Mutating a nanobody against a DUF4252 domain-containing protein

The target was a DUF4252 domain-containing protein from unclassified Ignavibacteria.

Target sequence: MKYGKFLVIFIILFTFSAFAQNEYSKEPGYFNFGDLSMFEQGDGVTEVFLESNILQLVATVTEDEEPELSAMLNGLQLVKVNVFEVSDKNENGLRNKIDDLDKKLVSQKWDRIVRTKGGEEVVNVYIKTSGKKDIEGLVVTTLDKSGEAVFVNIVGIIDLKKIGKLGAKFDIPTLDKIDKQ

Starting nanobody, numbered sequentially along its chain: QVQLQESGGGLVQTGGSLRLSCKASGRTSFLLTMAWSRQAPGKQREFVASIQLIGGYTYYSGSVKGRFTVSRDNAKETVYLQMNDLKPEDSAVYYCAADMGLRDDDDLSEYDYWGRGTQVTVSS

This is the structural model for those sequences.
Amino acid sequence: MKYGKFLVIFIILFTFSAFAQNEYSKEPGYFNFGDLSMFEQGDGVTEVFLESNILQLVATVTEDEEPELSAMLNGLQLVKVNVFEVSDKNENGLRNKIDDLDKKLVSQKWDRIVRTKGGEEVVNVYIKTSGKKDIEGLVVTTLDKSGEAVFVNIVGIIDLKKIGKLGAKFDIPTLDKIDKQ
Amino acid sequence: QVQLQESGGGLVQTGGSLRLSCKASGRTSFLLTMAWSRQAPGKQREFVASIQLIGGYTYYSGSVKGRFTVSRDNAKETVYLQMNDLKPEDSAVYYCAADMGLRDDDDLSEYDYWGRGTQVTVSS
């Protein structure tokens, strides 16, 4: 077979988002996106919520083939992703939400390392650092007018060089833009 | 696509000073650490100094500590190496390096991006 891709089955967890967000609120790399329910219209909604038990399981089965990704997965506490299809009905609301989140992230002392190039696409990337060695949180917000809006929060010890591989492993859109390439 | 361009090398007398610059261009938003290394003829490349671009933390090799200072001007996307009290053994090609991680040690193998170097020659 020419296409020996890792197929990662999306695990859709039935969670009550408010309770899950309270569980992680003390982690320095956690960021509360707030209410996203107004964007959940139609069939174009995906939510990924991977906690440490699943992340550690994937790390174990990944260790032989991708030991550096496995090591990072063992250091993560949460991978949270919300994906919304963009339409004429929700585009302005999504853009306003992304702008509001930017203000909150900056006020909470997140470092913005990628900013929007304008127009049809929005890409913002934020990191939370602690001390001299660790990135403890990552937030990515994106919007493609003709595609999707994506909100990502990764909590734990992060290696930016491996985030593209993490995105590929769990089929998380837009994380390949962070790869060291 | 990160390009690093060093400048400021030259000939200087023992005890003199020189300031090197390294300008980063291209996809620089993801760079979190920049470093200086050097290589003298017939020797292995050695770590000189590094600076984290968030938080400003610096690390120096023992051979230059107290004489060299690394700094950054964020608006110019430039890192500097101020070299004081120069000695003939500081003569080398000096290379700028950059990485997407936070670095606080002398492990040059971690740096993914490298400049072409600038010659520093310290005469007696």
């Amino acid at each position: 077979m020419k296409y020996g891709k890792f197929l990662v089955i999306f695990i859709i967890l039935f969670t009550f988002s408010a309770f899950a967000q309270n569980e992680y609120s003390k982690e320095p790399g956690y960021f509360n996106f707030g209410d996203l329910s107004m964007f959940e219209q139609g069939d174009g909604v995906t939510e990924v919520f991977l906690e440490s038990n699943i992340l550690q399981l994937v790390a174990t089965v990944t260790e032989d083939e991708e030991p550096e990704l496995s090591a990072m997965l063992n250091g993560l506490q949460l991978v949270k992703v919300n994906v919304f299809e963009v339409s004429d009905k929700n585009e302005n609301g999504l853009r306003n939400k992304i702008d509001d989140l930017d203000k909150k992230l900056v006020s909470q002392k997140w470092d913005r390392i990628v900013r929007t190039k304008g127009g049809e696409e929005v890409v913002n990337v934020y990191i939370k650092t602690s001390g001299k060695k660790d990135i403890e949180g990552l937030v990515v917000t994106t919007l493609d007018k003709s595609g999707e809006a994506v909100f990502v929060n990764i909590v734990g010890i992060i290696d930016l060089k491996k985030i593209g591989k993490l995105g590929a492993k769990f089929d998380i859109p837009t994380l390949d833009k962070i790869d060291k390439q | 696509q990160v390009q690093l361009q060093e400048s400021g090398g030259g000939l200087v007398q023992t005890g003199g000073s020189l300031r090197l610059s390294c300008k980063a261009s291209g996809r620089t938003s993801f760079l979190l650490t920049m470093a200086w290394s050097r290589q003298a003829p017939g020797k292995q490349r050695e770590f000189v100094a590094s600076i984290q671009l968030i938080g400003g933390y610096t690390y120096y090799s023992g051979s230059v500590k107290g004489r060299f200072t690394v700094s950054r001007d964020n608006a110019k996307e430039t890192v500097y190496l101020q070299m004081n009290d120069l000695k003939p053994e500081d003569s080398a090609v000096y290379y700028c390096a950059a990485d997407m991680g936070l670095r606080d040690d002398d492990d040059l193998s971690e740096y993914d991006y490298w400049g072409r170097g600038t010659q520093v020659t310290v005469s007696s």

All structures and binding outcomes below were computed, and none has been checked by experiment.

Round 1. The nanobody received lysine in place of Ser29 and isoleucine in place of Leu102. Ser29, in CDR1, had grazed the target's Ile113 and Val114, while Leu102, in CDR3, had rested against its Thr129, Lys133 and Asp134. The variant was predicted to bind far worse than the starting design, which remained the incumbent, or best design so far. No reliable bound arrangement emerged, and either mutation could have been responsible.

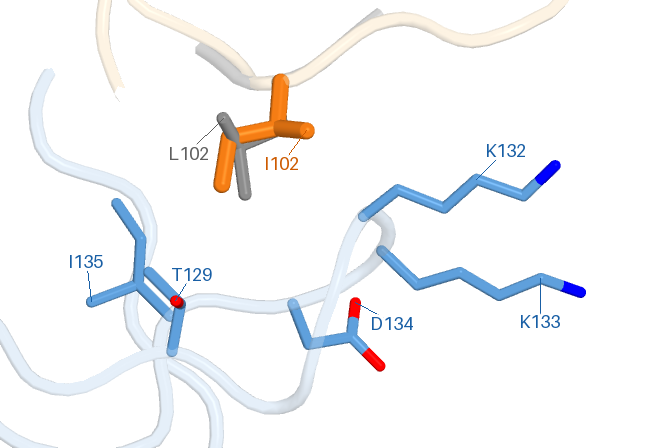
Isoleucine in place of Leu102 near target Thr129 and Lys132 to Ile135, with the old side chain gray, the new one orange and target residues blue. Here and below, any dashes link polar atoms that lie close in one sampled model; the text counts only contacts that most of the models share.

Round 2. Valine was tried in place of Ser29, and threonine in place of Ile54, a CDR2 residue lying against the target's Asp111 and Ile127. According to the model, the pair greatly decreased binding. The nanobody could not be placed with certainty. Threonine is smaller and more polar than isoleucine and may have covered Ile127 poorly, although its effect was not isolated.

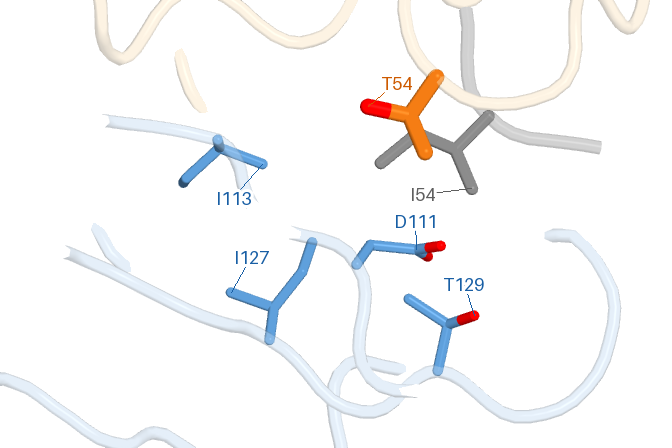
Threonine in place of Ile54, with target Asp111, Ile113, Ile127 and Thr129.

Round 3. This variant carried serine in place of Tyr57 and glycine in place of Leu102. The CDR2 tyrosine had leaned on the target's Lys132, beside the leucine's contacts with Lys133 and Asp134. Of the incumbent and the variant, the incumbent was by far the better predicted binder. The variant's position on the target was uncertain, plausibly because both mutations stripped side-chain surface from the same region.

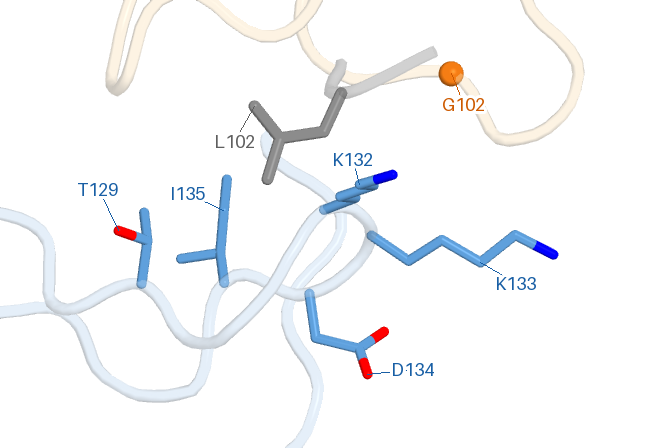
Glycine in place of Leu102, laid onto the earlier design's pose, with target Thr129 and Lys132 to Ile135.

Round 4. The only mutation was arginine in place of Tyr57, the neighbor of target Lys132. The resulting nanobody was expected to bind far worse, and the model found no dependable complex. An aromatic ring can lie along the hydrocarbon stem of a lysine. Arginine probably gave up that fit while bringing one positive charge close to another.

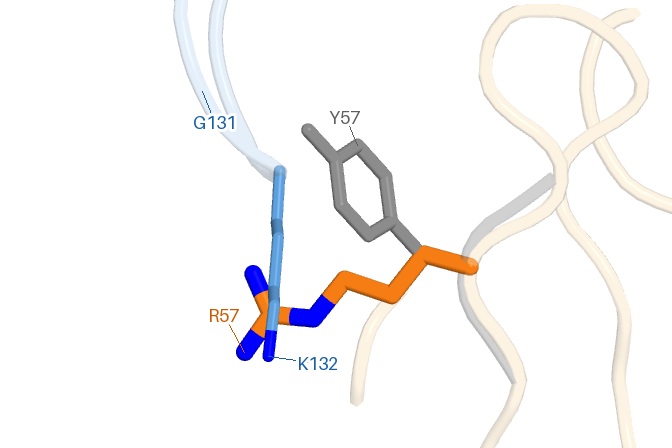
Arginine in place of Tyr57, laid onto the earlier design's pose, with target Gly131 and Lys132.

Round 5. Valine in place of Ser29 was combined with asparagine in place of the nanobody's Tyr113. The serine had lightly touched target Ile113 and Val114, and the CDR3 tyrosine had brushed target Gln181. The model indicated decreased binding. Val29 settled against Val114, whereas Asn113 made no lasting target contact, and their effects could not be separated. Because Val29 was compatible with a bound arrangement here, Thr54 became the likelier cause of the larger loss in round 2.

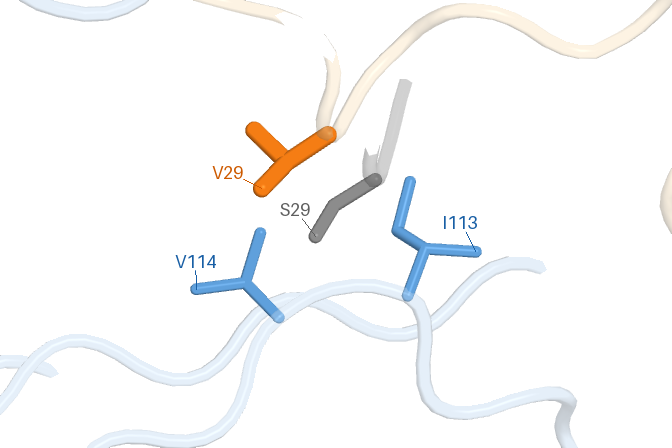
Valine in place of Ser29, with target Ile113 and Val114.

Round 6. Phenylalanine was introduced in place of Tyr57 and isoleucine in place of Leu102, altering the residues that met the target's Thr129 and Lys132 to Asp134. The comparison of predicted binding went heavily to the incumbent. Although both mutations were chemically conservative, no trustworthy complex was obtained. With Ile102 present, the result could not show whether the tyrosine's hydroxyl mattered.

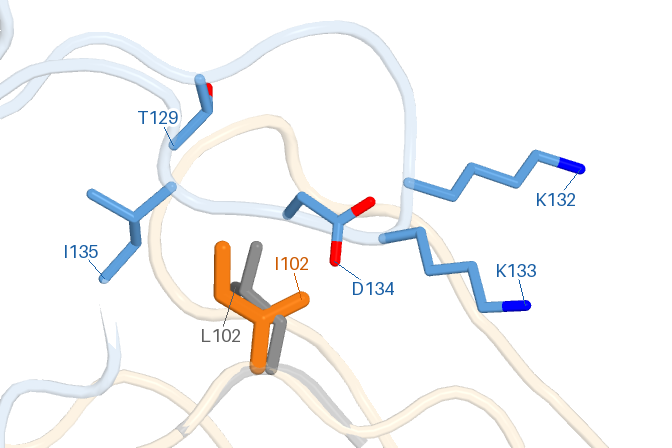
Isoleucine in place of Leu102, with target Thr129, Lys132, Lys133, Asp134 and Ile135.

Round 7. CDR2 received alanine in place of Gln52 and tryptophan in place of Tyr57. Both original residues had touched target Lys132, and the glutamine had also hydrogen-bonded to its backbone. This variant was predicted to bind much more weakly, and its docking was unresolved. Alanine's side chain cannot make that hydrogen bond, and tryptophan may have been too bulky; either could have explained the loss.

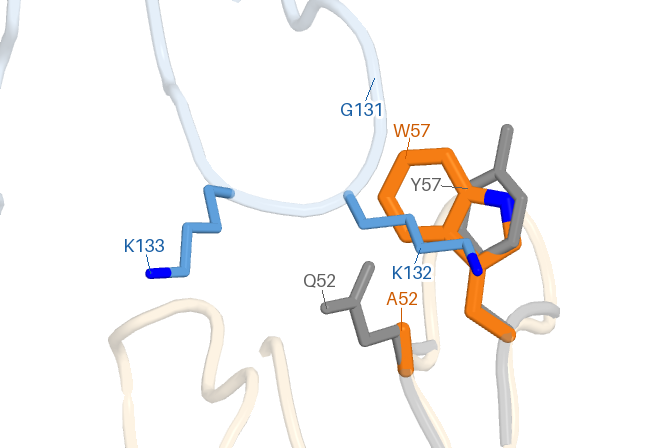
Alanine in place of Gln52 and tryptophan in place of Tyr57, laid onto the earlier design's pose, with target Gly131, Lys132 and Lys133.

Round 8. Phenylalanine was put in place of both Arg27 and Leu32 in CDR1. The arginine had hydrogen-bonded to the target backbone at Asp179 and Gln181, and the leucine had nestled against target Ile127 and Ile135. In the model, these mutations sharply reduced binding and left no well-defined complex. A rigid ring may have crowded the leucine's hydrophobic site, but the change at position 27 could also have contributed.

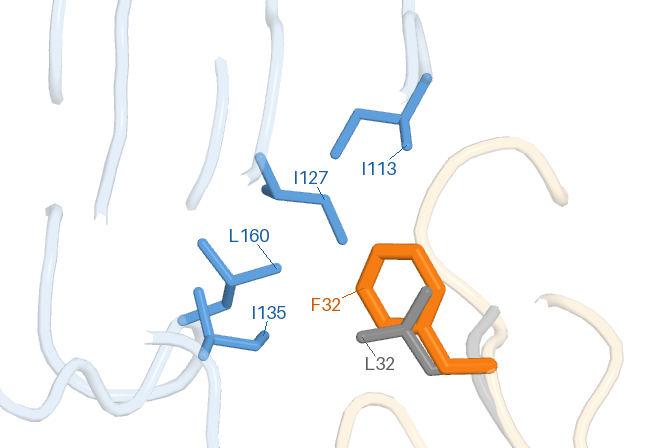
Phenylalanine in place of Leu32, with target Ile113, Ile127, Ile135 and Leu160.

Round 9. Isoleucine was tested in place of Phe30, whose ring had sat against the target's Ile113, Val114 and Ile178. Between the two designs, the better predicted binder was the incumbent. Ile30 only skimmed Ile113 and Val114 and no longer reached Ile178. Hydrophobicity alone was apparently insufficient, since this patch seemed to need the breadth and reach of the ring.

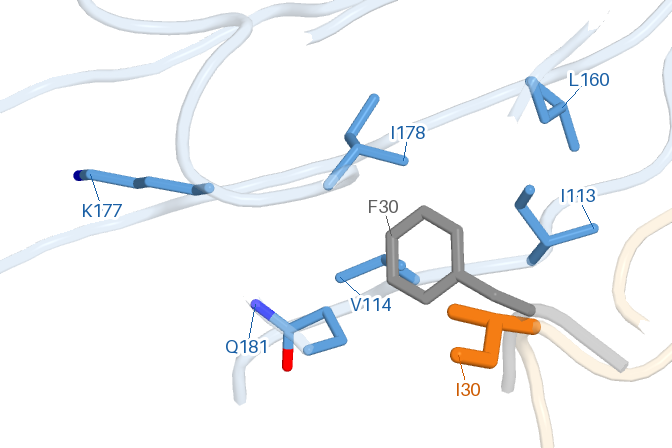
Isoleucine in place of Phe30, with target Ile113, Val114, Leu160, Lys177, Ile178 and Gln181.

Round 10. Isoleucine in place of Leu102 was examined alone, at the contact with target Thr129, Lys133 and Asp134. Predicted binding was far worse, with no credible placement of the nanobody. This mutation was therefore sufficient to account for the losses in rounds 1 and 6. Isoleucine has the same atoms as leucine but branches nearer the backbone, which suggested that the site, or the CDR3 loop itself, was sensitive to shape.

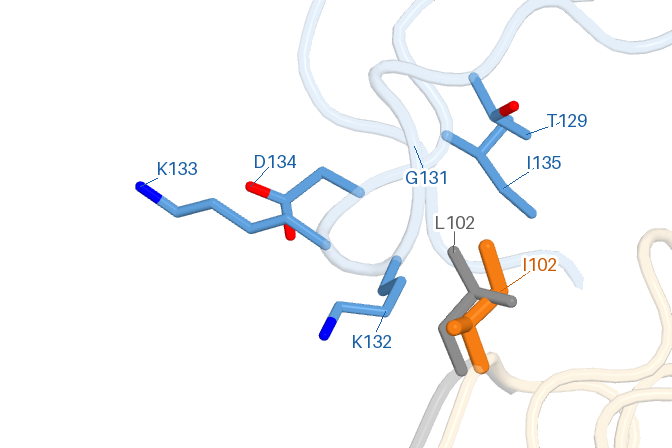
Isoleucine in place of Leu102, with target Thr129 and Gly131 to Ile135.

Round 11. The mutations were methionine in place of Ser29, at the edge of target Ile113 and Val114, and glutamine in place of Tyr57, against target Lys132. The model predicted a large decrease in binding and gave no reliable orientation. Loss of the tyrosine ring would have been consistent with round 4, though the longer side chain at position 29 could not be ruled out.

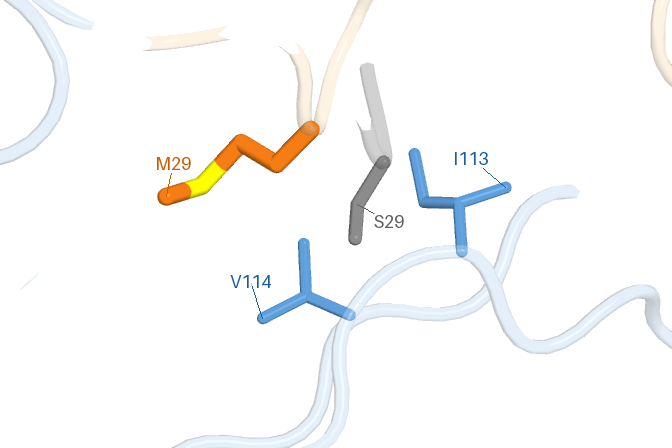
Methionine in place of Ser29, with target Ile113 and Val114.

Round 12. The nanobody was given proline in place of Arg27 and threonine in place of Asp99. The arginine had bonded to the backbone of target Asp179 and Gln181, and the CDR3 aspartate had formed a salt bridge with target Lys161. Of the two designs, the variant was the better predicted binder, and it became the incumbent. Pro27 only brushed Lys180 and Gln181, and Thr99 hardly met Lys161, but the nanobody's Phe30 and Leu32 both gained contact with target Leu160. Proline may have stiffened CDR1 in a shape that improved hydrophobic packing enough to outweigh the lost polar bonds, although neither mutation was tested alone.

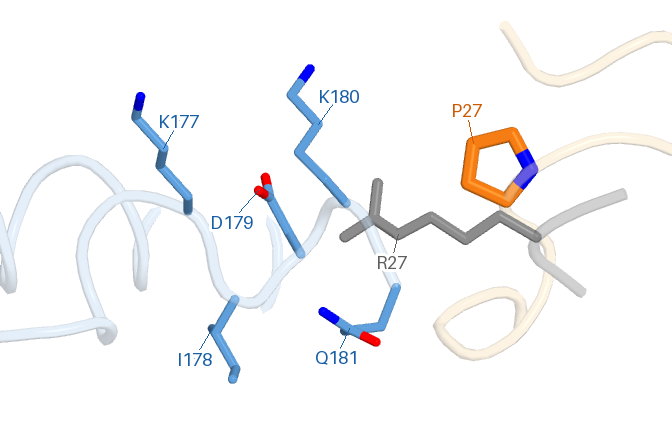
Proline in place of Arg27, with target Lys177 to Gln181.

Round 13. Isoleucine was tried in place of the new Pro27, which lay loosely beside target Lys180 and Gln181. The two designs were predicted to bind about equally, so proline was retained. Ile27 made firmer contact with Lys180 to no evident benefit. Proline's rigidity was thus apparently not essential, and removal of Arg27 or the change at position 99 may have mattered more in round 12.

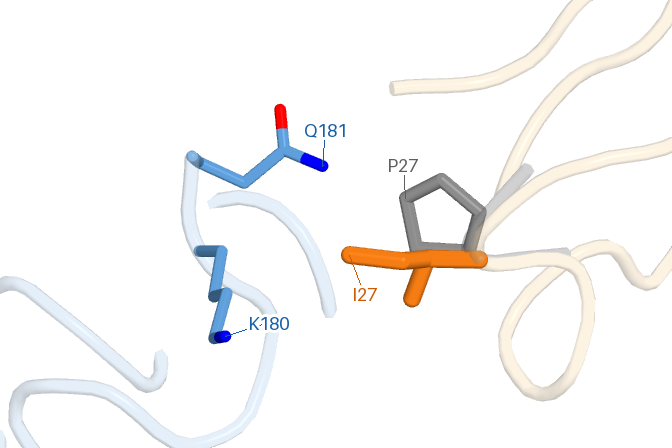
Isoleucine in place of Pro27, with target Lys180 and Gln181.

Round 14. Lysine was introduced in place of Gly55, a CDR2 residue with no persistent target contact. According to the model, this increased binding, and the variant became the incumbent. Lys55 formed a salt bridge with target Asp111. The gain most likely came from supplying a complementary charge at a position that had no side-chain contact to sacrifice.

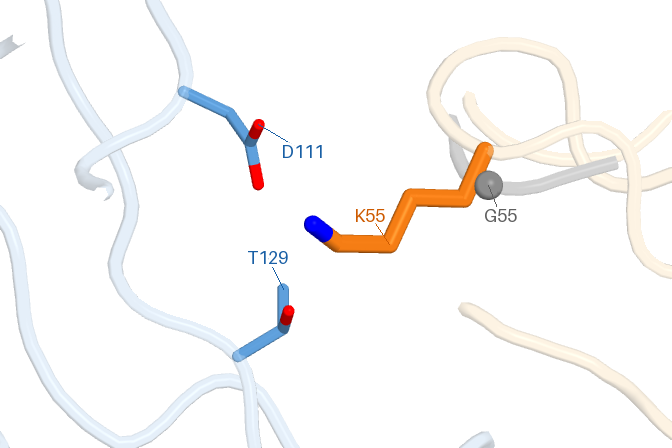
Lysine in place of Gly55, with target Asp111 and Thr129.

Round 15. Tyrosine was placed at both Gln52 and Leu102. In the incumbent, the glutamine hydrogen-bonded to the backbone of target Lys132, and the leucine touched target Thr129, Lys132, Lys133 and Ile135. The incumbent was much the stronger predicted binder. Tyr52 hydrogen-bonded to target Asp111 instead, and Tyr102 failed to reach Ile135. Elsewhere, the nanobody's Ile54, Tyr57 and Asp104 lost contact with target Ile127, Lys132 and Lys133, respectively, and its Arg103 approached the like-charged Lys133. The larger rings seemed to have disturbed their neighbors, a cost that added packing by Lys55 and Asp112 did not repay.

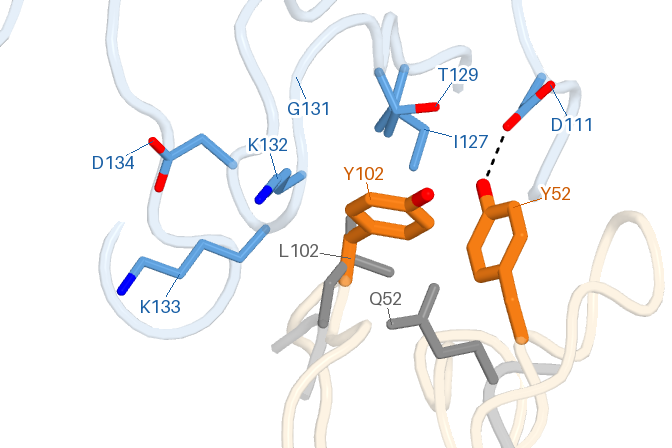
Tyrosine in place of both Gln52 and Leu102, with target Asp111, Ile127, Thr129 and Gly131 to Asp134.

Round 16. CDR3 received valine in place of Thr99 and lysine in place of Glu110, each of which had only marginal contact with target Lys161. The variant was predicted to bind better and replaced the incumbent. Both new residues still only grazed Lys161, so the contacts did not explain the gain. Exchanging a negative charge for a positive one near a lysine would ordinarily seem unfavorable, and an indirect effect on the loop remained a conjecture.

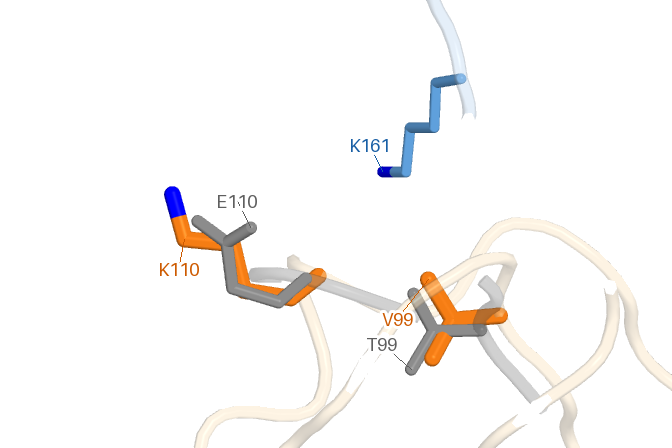
Valine in place of Thr99 and lysine in place of Glu110, with target Lys161.

Round 17. Glutamine was tried in place of Ser29 and methionine in place of Leu102. The serine now touched target Gln181 and hydrogen-bonded to its backbone, while the leucine still met Thr129, Lys132, Lys133 and Ile135. Modeled binding decreased greatly, and the incumbent stood. Gln29 lay against target Val114 without the hydrogen bond, and Met102 exchanged Ile135 for Asp134. The nanobody's Met100 gained contact with target Leu160, but Phe30 lost Leu160 and Asp179, and Pro27 lost Lys180. Either longer side chain may have loosened the seating of CDR1.

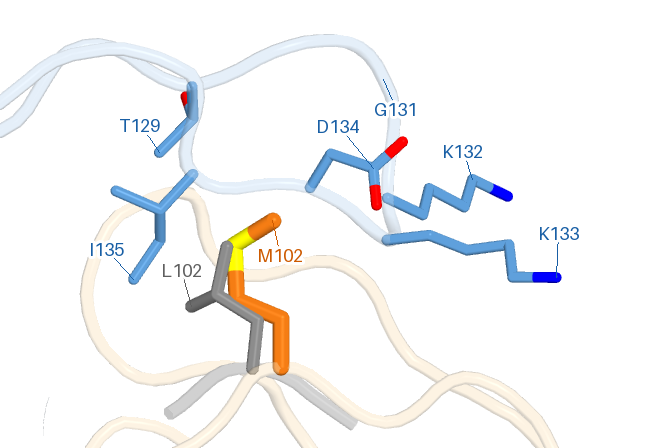
Methionine in place of Leu102, with target Thr129 and Gly131 to Ile135.

The best design overall came from round 16 and carried Pro27, Lys55, Val99 and Lys110. It was predicted to bind far better than the starting nanobody, with a confidently modeled interface.

Final sequence: QVQLQESGGGLVQTGGSLRLSCKASGPTSFLLTMAWSRQAPGKQREFVASIQLIKGYTYYSGSVKGRFTVSRDNAKETVYLQMNDLKPEDSAVYYCAAVMGLRDDDDLSKYDYWGRGTQVTVSS

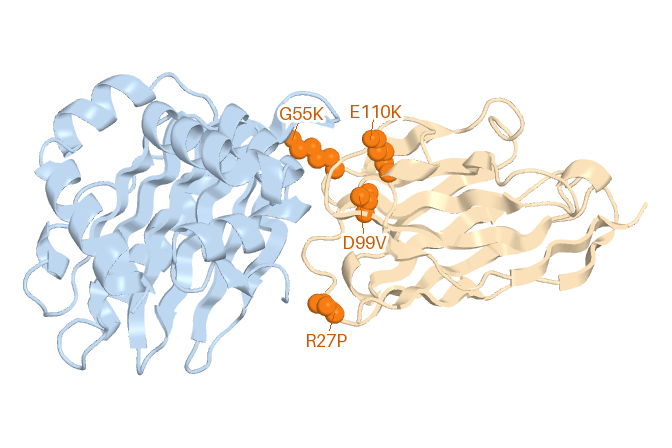
The whole final complex, with the target pale blue, the nanobody pale orange and side chains that differ from the start as orange spheres.

For this target, the predictions favored a hydrophobic CDR1 core. It consisted of a broad aromatic ring at nanobody position 30, covering target Ile113, Val114, Val125, Leu160 and Ile178, with Leu32 also meeting Leu160. At its edge, the small Ser29 bonded to the backbone of target Gln181, and position 27 accepted proline or isoleucine.

Around target Lys132, the predictions favored keeping Gln52 for its backbone hydrogen bond, Tyr57 for its ring and Leu102 for its shape, with Asp104 alongside. Beside target Asp111, they favored a hydrophobic Ile54 and a positively charged Lys55. Target Lys161 kept a salt bridge with the nanobody's Asp112, while acidic residues at positions 99 and 110 appeared dispensable.

The clearest mutations to avoid, each predicted to weaken binding on its own, were isoleucine at position 30 or 102 and arginine at position 57. Every other replacement at positions 29, 32, 52, 54, 57 and 102 also fared poorly in the models, but only in pairs, so the evidence against each was less direct.